# Designing a minibinder against fluoroacetyl-CoA thioesterase

The chemical problem at this site on bacterial fluoroacetyl-CoA thioesterase is its mixed character. A β-strand offers backbone hydrogen bonds, while valines and phenylalanines lie among charged side chains and polar loops. Any polar group that a binder covers loses contact with water and needs a new partner.

All structures and effects below came from a structural model, so they are plausible predictions that have not been verified by experiment.

Target sequence: MSAEIKPGLKGEARIKVDENSTAITYESGSVRVFATPAMVRLMEKAALSSVDPLLEPGLTTVGTKVEVKHLSATPVGMEVVVTSRLVEADGKRLLFEVEARDEAELIGSGLHERFIVKKESFLKRTEGKLTSR

Starting binder, 72 residues: SKLTVEVELEEEDGYYILSITLTKTYYEPLDGEDIKMKNIYTFVAKFPKDGDDSALDAALAAFEALYKVLAQ

The two are predicted to dock like this:
């Protein structure tokens, strides 16, 4: 029986924006700002870290849905803090509200869905793609 | 997999509000079933009709960067 995976479960993750997390790798302008994929990865990290340690051994979660808005740019050198809150747990499906804030304001928000799976089954299927080529 | 792009431009009291929505849909086999994966990313920029439009540049940069990754 898993312990305490119920609505209200919270997670947190943070990053200091540096050159490796900016949109500059996409050559899209002169402004070095925090990349949306990096924000989403941080949101996923917050949700993952809040729930996976509470699962029974051999289980993990896989992200199945992201629905987010990126509302404001964050320059290199600022810290971004992401928080997640479990708002729905329905069988294997877990729904999180996620927010990202830099030092000045809310910069992103949305929903993130994760699905509880068996680690062994998921890894075997993923590795099977390589061998079936 | 399916990738769609929707663009909306609104005006409010001296401002433009641009929203660019990328939606990627695909299926992933999980525990013996094909599960629909759906990722929706909305880039929002609110900027004055005349003046500093750096929010527009940032939103376009973020959109282009993600679009290039998702369109592979």
């Amino acid at each position: 029986m898993s312990a305490e995976i119920k609505p209200g479960l919270k997670g947190e993750a943070r990053i200091k924006v540096d050159e490796n997390s900016t949109a500059i790798t996409y050559e899209s302008g002169s402004v070095r700002v925090f990349a949306t994929p990096a924000m989403v990865r941080l949101m996923e990290k917050a949700a993952l870290s809040s729930v996976d340690p509470l699962l029974e051994p051999g289980l993990t979660t896989v992200g199945t849905k992201v629905e987010v808005k990126h509302l404001s740019a964050t320059p290199v050198g600022m810290e971004v803090v992401v928080t997640s809150r479990l708002v729905e747990a329905d069988g294997k499906r877990l729904l999180f509200e996620v927010e990202a804030r830099d030092e000045a304001e809310l910069i992103g928000s949305g929903l993130h869905e994760r699905f509880i799976v068996k680690k062994e089954s998921f890894l075997k299927r993923t590795e099977g793609k390589l061998t079936s080529r | 997999s399916k990738l769609t792009v929707e663009v909306e431009l609104e005006e409010e009291d001296g401002y433009y509000i641009l929203s660019i929505t990328l939606t990627k849909t695909y299926y992933e086999p999980l525990d013996g079933e094909d599960i629909k994966m759906k990722n929706i990313y909305t880039f929002v920029a609110k900027f004055p009709k005349d003046g500093d439009d750096s929010a527009l540049d940032a939103a376009l940069a973020a959109f282009e960067a993600l679009y290039k990754v998702l369109a592979q």

Each mutant was made from, and compared with, the best design so far, called the incumbent. All substitutions were in the binder.

## The strands and their side chains

The first mutant combined Lys38 to Glu with Tyr41 to Phe, both in strand 3, and the modelled interface improved greatly. The starting design had no reliable placement on the target. Now Glu38 made backbone hydrogen bonds with target Thr64 and Val66 and lay against Lys65, while binder Phe41 nestled among target Val40, Val66 and Val68. An acid beside a lysine and a nonpolar ring among valines both make chemical sense, but this mutant could not separate their effects. It became the incumbent.

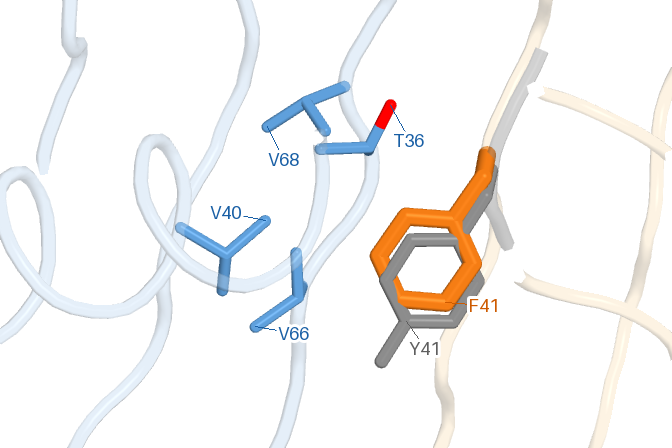
Tyr41 to Phe near target Thr36, Val40, Val66 and Val68, with the old side chain gray, the new one orange and target residues blue. Dashes in these pictures mark polar contacts in a single prediction; the text counts only contacts that most of the models share.

Leu30 to Val, in strand 2, was predicted to diminish binding. Leucine had reached target Val62, Phe115, Val117 and Phe122, whereas valine kept only Val117. The shorter side chain probably left this hydrophobic patch poorly covered, and Leu30 stayed.

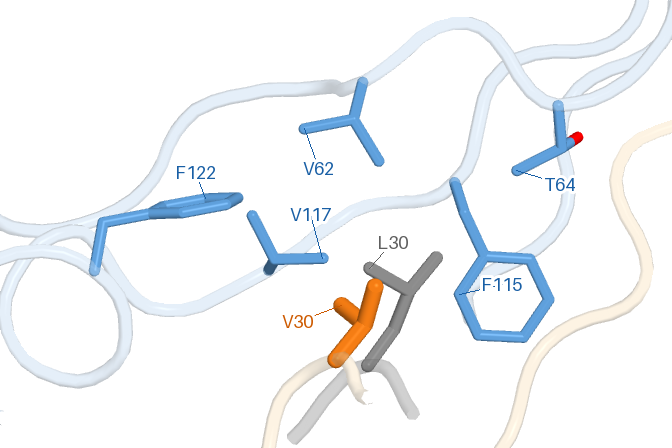
Leu30 to Val among target Val62, Thr64, Phe115, Val117 and Phe122.

With Lys36 to Tyr and Thr42 to Trp, both in strand 3, predicted affinity was far lower, and the binder could no longer be placed with confidence. Lys36 had only grazed target Thr64, but Thr42 had paired its backbone with target Val68 and His70 and rested against Lys69. A bulky indole may have disturbed that pairing, although the tyrosine could also have been responsible. Neither was kept.

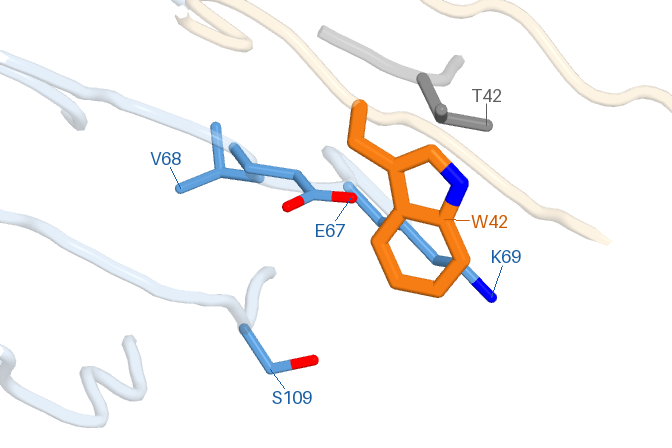
Thr42 to Trp, laid onto the earlier design's pose, with target Glu67, Val68, Lys69 and Ser109.

Pro29 to Asp, in strand 2, was predicted to be helpful. Proline had simply leaned on target Arg125, and aspartate kept that contact while adding a salt bridge. The new charge pair seemingly outweighed the loss of a salt bridge from binder Asp31 to target Lys92 and of backbone bonding between binder Val44 and target His70. Asp29 was carried forward.

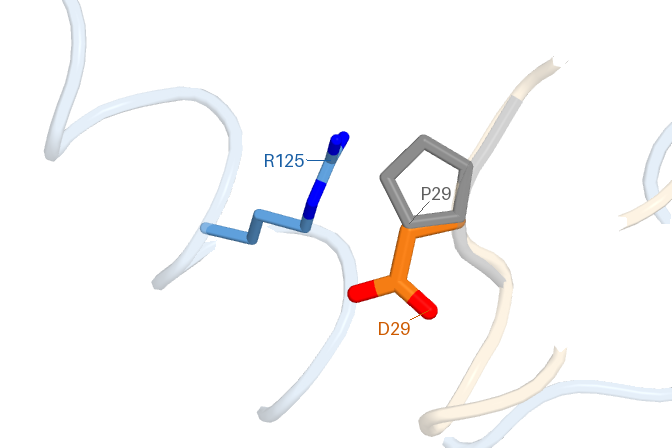
Pro29 to Asp beside target Arg125.

Reverting Glu38 to Lys made the modelled interface deteriorate. Either residue bonded to the backbone of target Thr64 and Val66 and lay against Lys65, so the likely difference was repulsion between neighbouring lysines. Elsewhere, binder Asn39 and Val44 gained hydrogen bonds to target Val66 and His70, respectively, while binder Phe41 lost touch with target Val68. The incumbent kept Glu38.

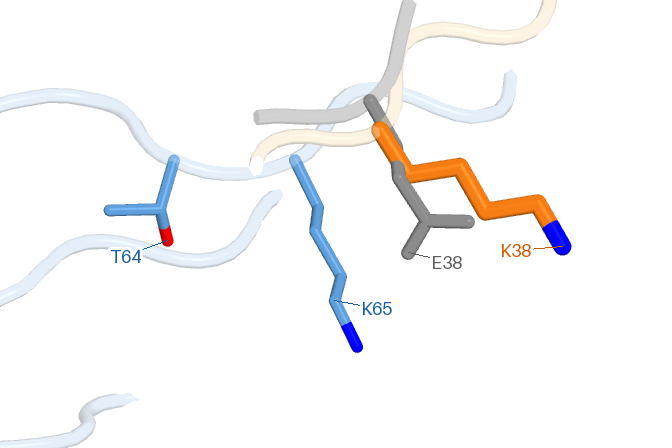
Glu38 to Lys next to target Thr64 and Lys65.

Leu30 to Lys together with Glu38 to Gln was predicted to be very harmful, leaving no dependable binding pose. The first substitution put a charge where leucine had covered target Val62, Phe115, Val117 and Phe122. The second removed the negative charge beside target Lys65. Either could have been costly, and both were discarded.

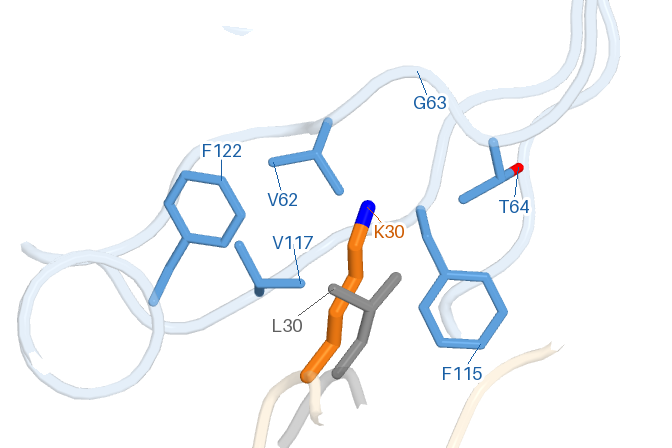
Leu30 to Lys with target Val62, Gly63, Thr64, Phe115, Val117 and Phe122.

Pairing Asp29 to Pro with Met37 to Thr was predicted to diminish binding sharply, and no convincing complex emerged. Proline could not maintain the salt bridge to target Arg125, and threonine is shorter and more polar than the strand 3 methionine that had rested on target Thr64. An earlier incumbent had docked with Pro29, which cast suspicion on Thr37, though it was not tested alone. The incumbent stood.

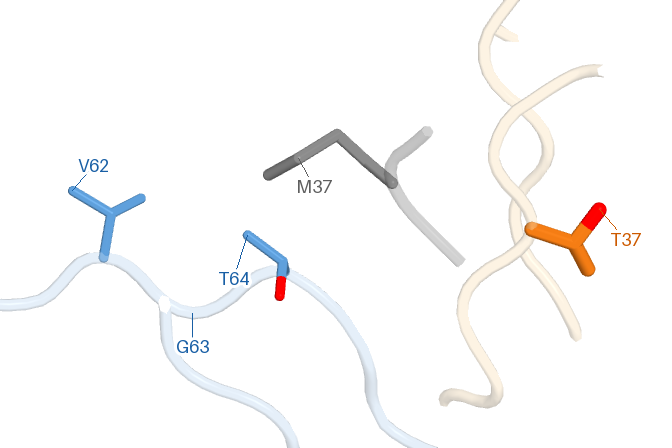
Met37 to Thr, superimposed on the earlier design's pose, near target Val62, Gly63 and Thr64.

## The helix and the target's loops

Predicted affinity was lower when Glu38 to Lys was combined with Asp57 to Leu in the binder's helix. Neither residue at position 57 made lasting contact with the target. Lys38 again sat against target Lys65, and binder Asn39 and Val44 again gained hydrogen bonds to target Val66 and His70. The resemblance to Lys38 alone suggested the same charge penalty, and the mutant was dropped.

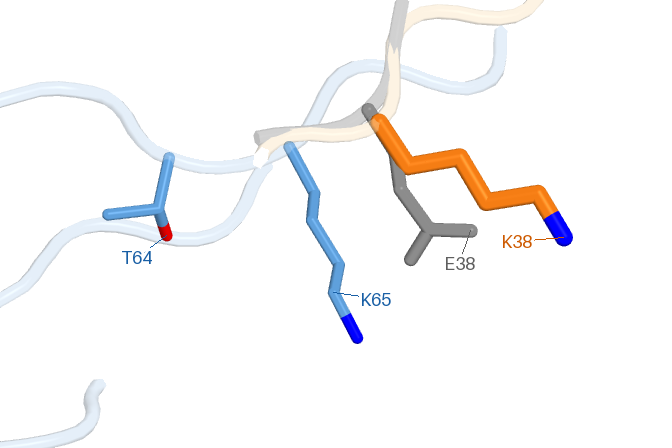
Glu38 to Lys in the double mutant, beside target Thr64 and Lys65.

Ala62 to Asn, also in the helix, was predicted to boost binding greatly. Alanine had scarcely reached target Thr36. Asparagine hydrogen-bonded to the backbone of target Phe34 and Thr36 and to the Thr36 side chain, while fitting against Ala35 and Thr36. An amide can both donate and accept hydrogen bonds, which probably suited this cluster of polar groups. Binder Ala58 also settled against target Val33, and the backbones of binder Asp29 and Val44 bonded to target Arg125 and His70, respectively. This mutant became the incumbent.

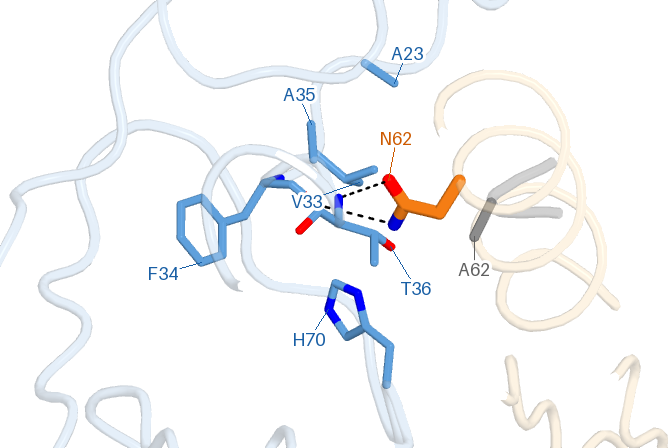
Ala62 to Asn amid target Ala23, Val33, Phe34, Ala35, Thr36 and His70.

The modelled interface deteriorated with Asn62 to Gln. Glutamine kept the hydrogen bonds to target Phe34 and Thr36 but lost the close fit against Ala35 and Thr36, and binder Ala58 parted from target Val33. The extra methylene may have held the helix farther from the loop, so Asn62 remained.

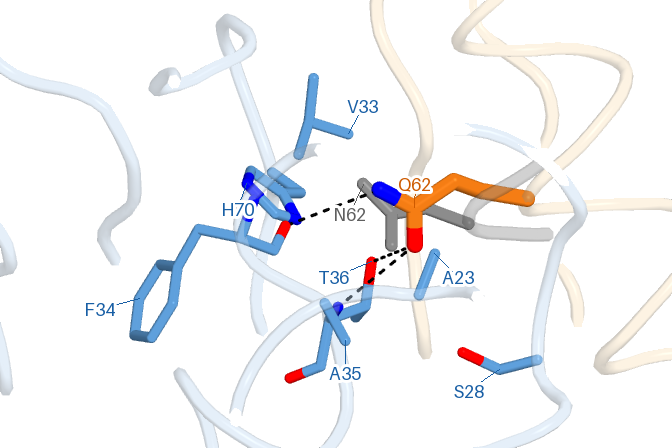
Asn62 to Gln with nearby target residues, including Val33, Phe34, Ala35 and Thr36.

Near the end of the helix, Lys68 to His was predicted to be harmless but brought no gain. Lysine had hydrogen-bonded to the backbone of target Glu27, whereas histidine merely brushed target Tyr26. That bond apparently contributed little, and the incumbent was unchanged.

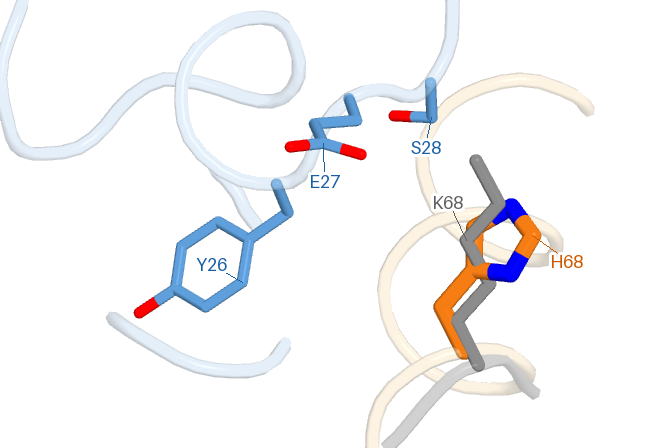
Lys68 to His beside target Tyr26, Glu27 and Ser28.

Asp57 to Ile left predicted affinity about the same. Both side chains only skimmed target Val31, so this helix position probably lay too far out for added hydrophobic surface to matter. Asp57 was retained.

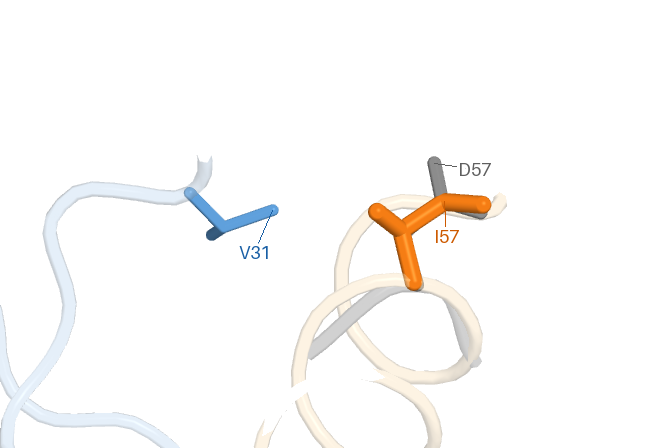
Asp57 to Ile near target Val31.

## Along the paired strand and its flanks

Asn39 to Arg, in strand 3, made no appreciable difference to predicted binding. Asparagine had made only glancing contact with target Val66. Arginine lay against it and hydrogen-bonded to the backbone of target Gly63 and Thr64, while binder Asp29 lost its backbone bond to target Arg125. That loss, or the cost of ordering a long side chain, may have cancelled the gains. Arg39 was not adopted.

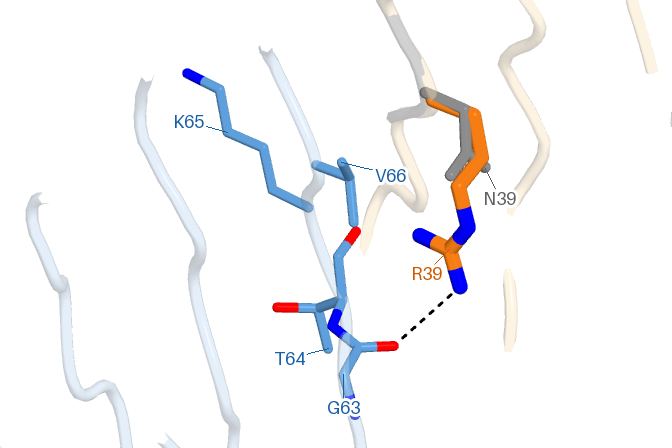
Asn39 to Arg along target Gly63, Thr64, Lys65 and Val66.

Glu38 to Lys, now in the design carrying Asn62, was predicted to be harmful. Its contacts with target Thr64, Lys65 and Val66 persisted. Binder Asn39 gained a bond to the backbone of target Val66, and binder Asp29 lost its backbone bond to target Arg125. Like charges in close quarters remained the simplest explanation, and Glu38 stayed.

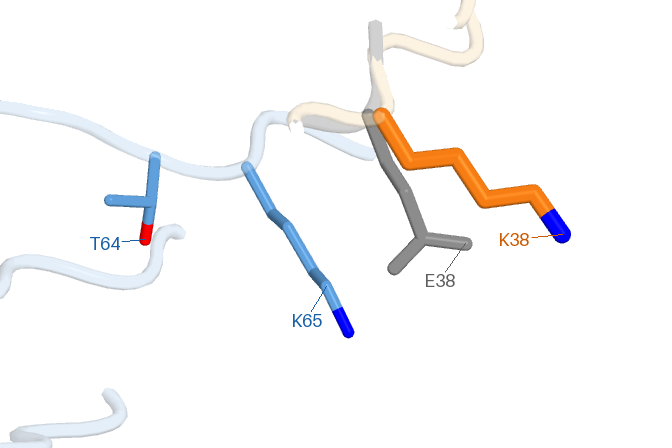
Glu38 to Lys shown against target Thr64 and Lys65.

The modelled interface held level with Phe43 to His in strand 3. Phenylalanine had rested on target Thr36, and histidine kept that contact, added a hydrogen bond to it and reached target His70. Binder Ala65 and Val69 also met target Tyr26, with Val69 touching Pro37 too. The cost of removing water from a polar ring may have offset these additions. The incumbent was not replaced.

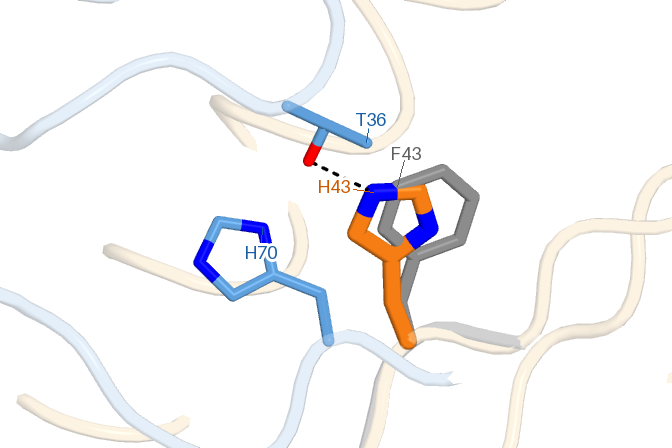
Phe43 to His near target Thr36 and His70.

Returning Phe41 to Tyr was predicted to be harmless, with no benefit either. Both rings sat among target Val40, Val66 and Val68, and binder Ala65 and Val69 gained contact with target Tyr26. The hydroxyl was thus tolerated, at least in this background, suggesting that Glu38 had mattered more in the first mutant. Phe41 stayed in place.

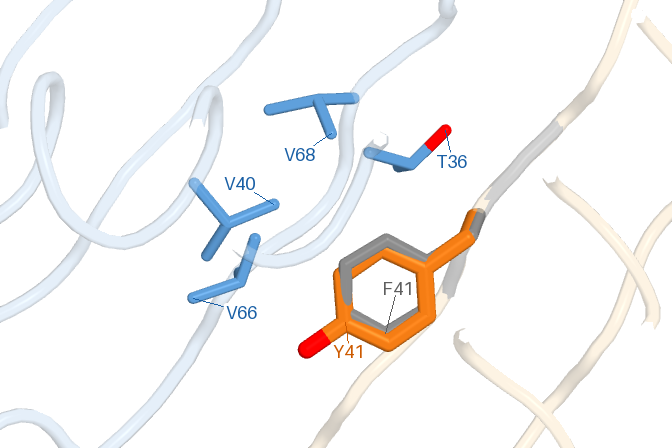
Phe41 to Tyr among target Thr36, Val40, Val66 and Val68.

With Asp29 to Glu, predicted affinity was essentially unchanged. In this incumbent, Asp29 held target Arg125 through a backbone hydrogen bond, without the earlier salt bridge, and glutamate hardly touched the arginine. A nearby negative charge may have been enough without any precise geometry. Asp29 was kept.

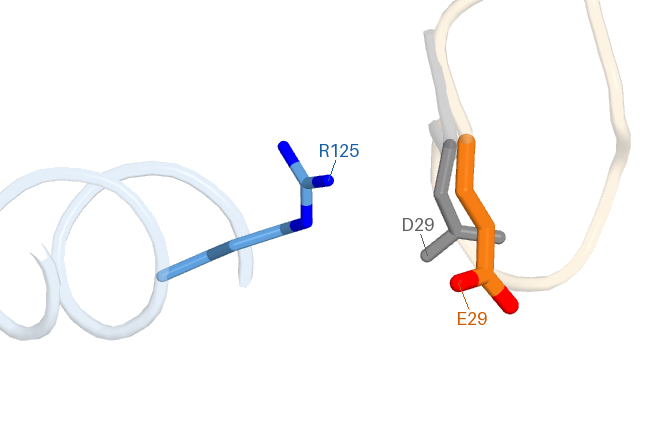
Asp29 to Glu next to target Arg125.

Phe43 to Ile was predicted to boost binding. Isoleucine made only light contact with target Thr36 and His70, where the ring had sat against Thr36. Binder Ala65 and Val69 gained contact with target Tyr26, and binder Leu30 lost target Val62. The same Tyr26 contacts had appeared in neutral mutants, so the contacts did not explain the gain, although isoleucine's preference for β-strands may have played a part. Ile43 was carried forward.

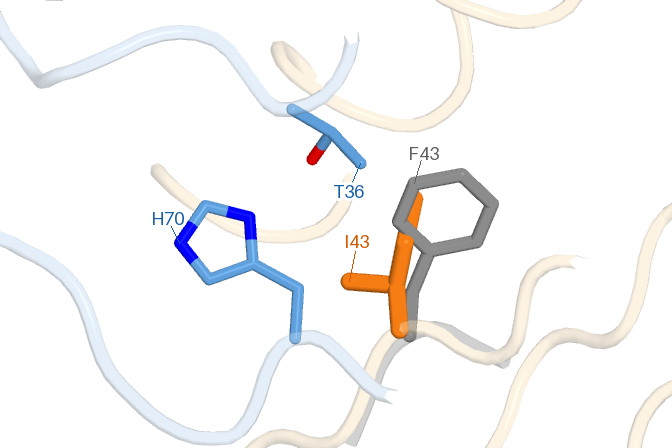
Phe43 to Ile beside target Thr36 and His70.

## The whole interface

The Ile43 mutant was the best design overall, with a confidently modelled interface and far higher predicted affinity than the start. It carried Pro29 to Asp, Lys38 to Glu, Tyr41 to Phe, Phe43 to Ile and Ala62 to Asn.

Final binder: SKLTVEVELEEEDGYYILSITLTKTYYEDLDGEDIKMENIFTIVAKFPKDGDDSALDAALANFEALYKVLAQ

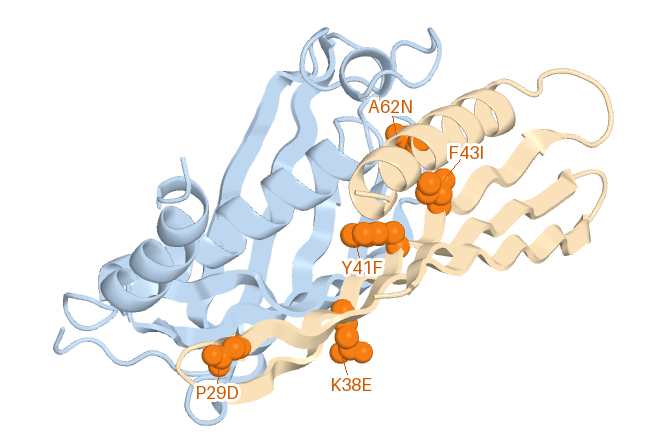
The final complex, with the target pale blue, the binder pale orange and side chains that differ from the start as orange spheres.

The predictions favored a binder whose strand paired with the target from Thr64 to His70, through the backbone of binder positions 38, 40, 42 and 44. Along that strand they preferred an acid at 38 beside target Lys65, accepted either Phe or Tyr at 41 against the target's valines, and placed isoleucine above both rings at 43. On the neighbouring binder strand, they favored leucine at 30 for target Phe115 and Val117, and an acid at 29 near target Arg125.

On the binder's helix, the clearest preference was for a short amide at 62, able to hydrogen-bond to target Phe34 and Thr36 while still fitting closely. Around it, nonpolar binder residues at 58, 61, 65, 66 and 69 covered target Tyr26, Val31, Val33, Thr36 and Pro37. The single substitutions at binder positions 39, 57 and 68 made little difference. The predictions argued against lysine at 38, a shorter side chain at 30 and a longer amide at 62. Lysine at 30, tyrosine at 36, threonine at 37, glutamine at 38 and tryptophan at 42 also looked risky, though each was seen only alongside another substitution.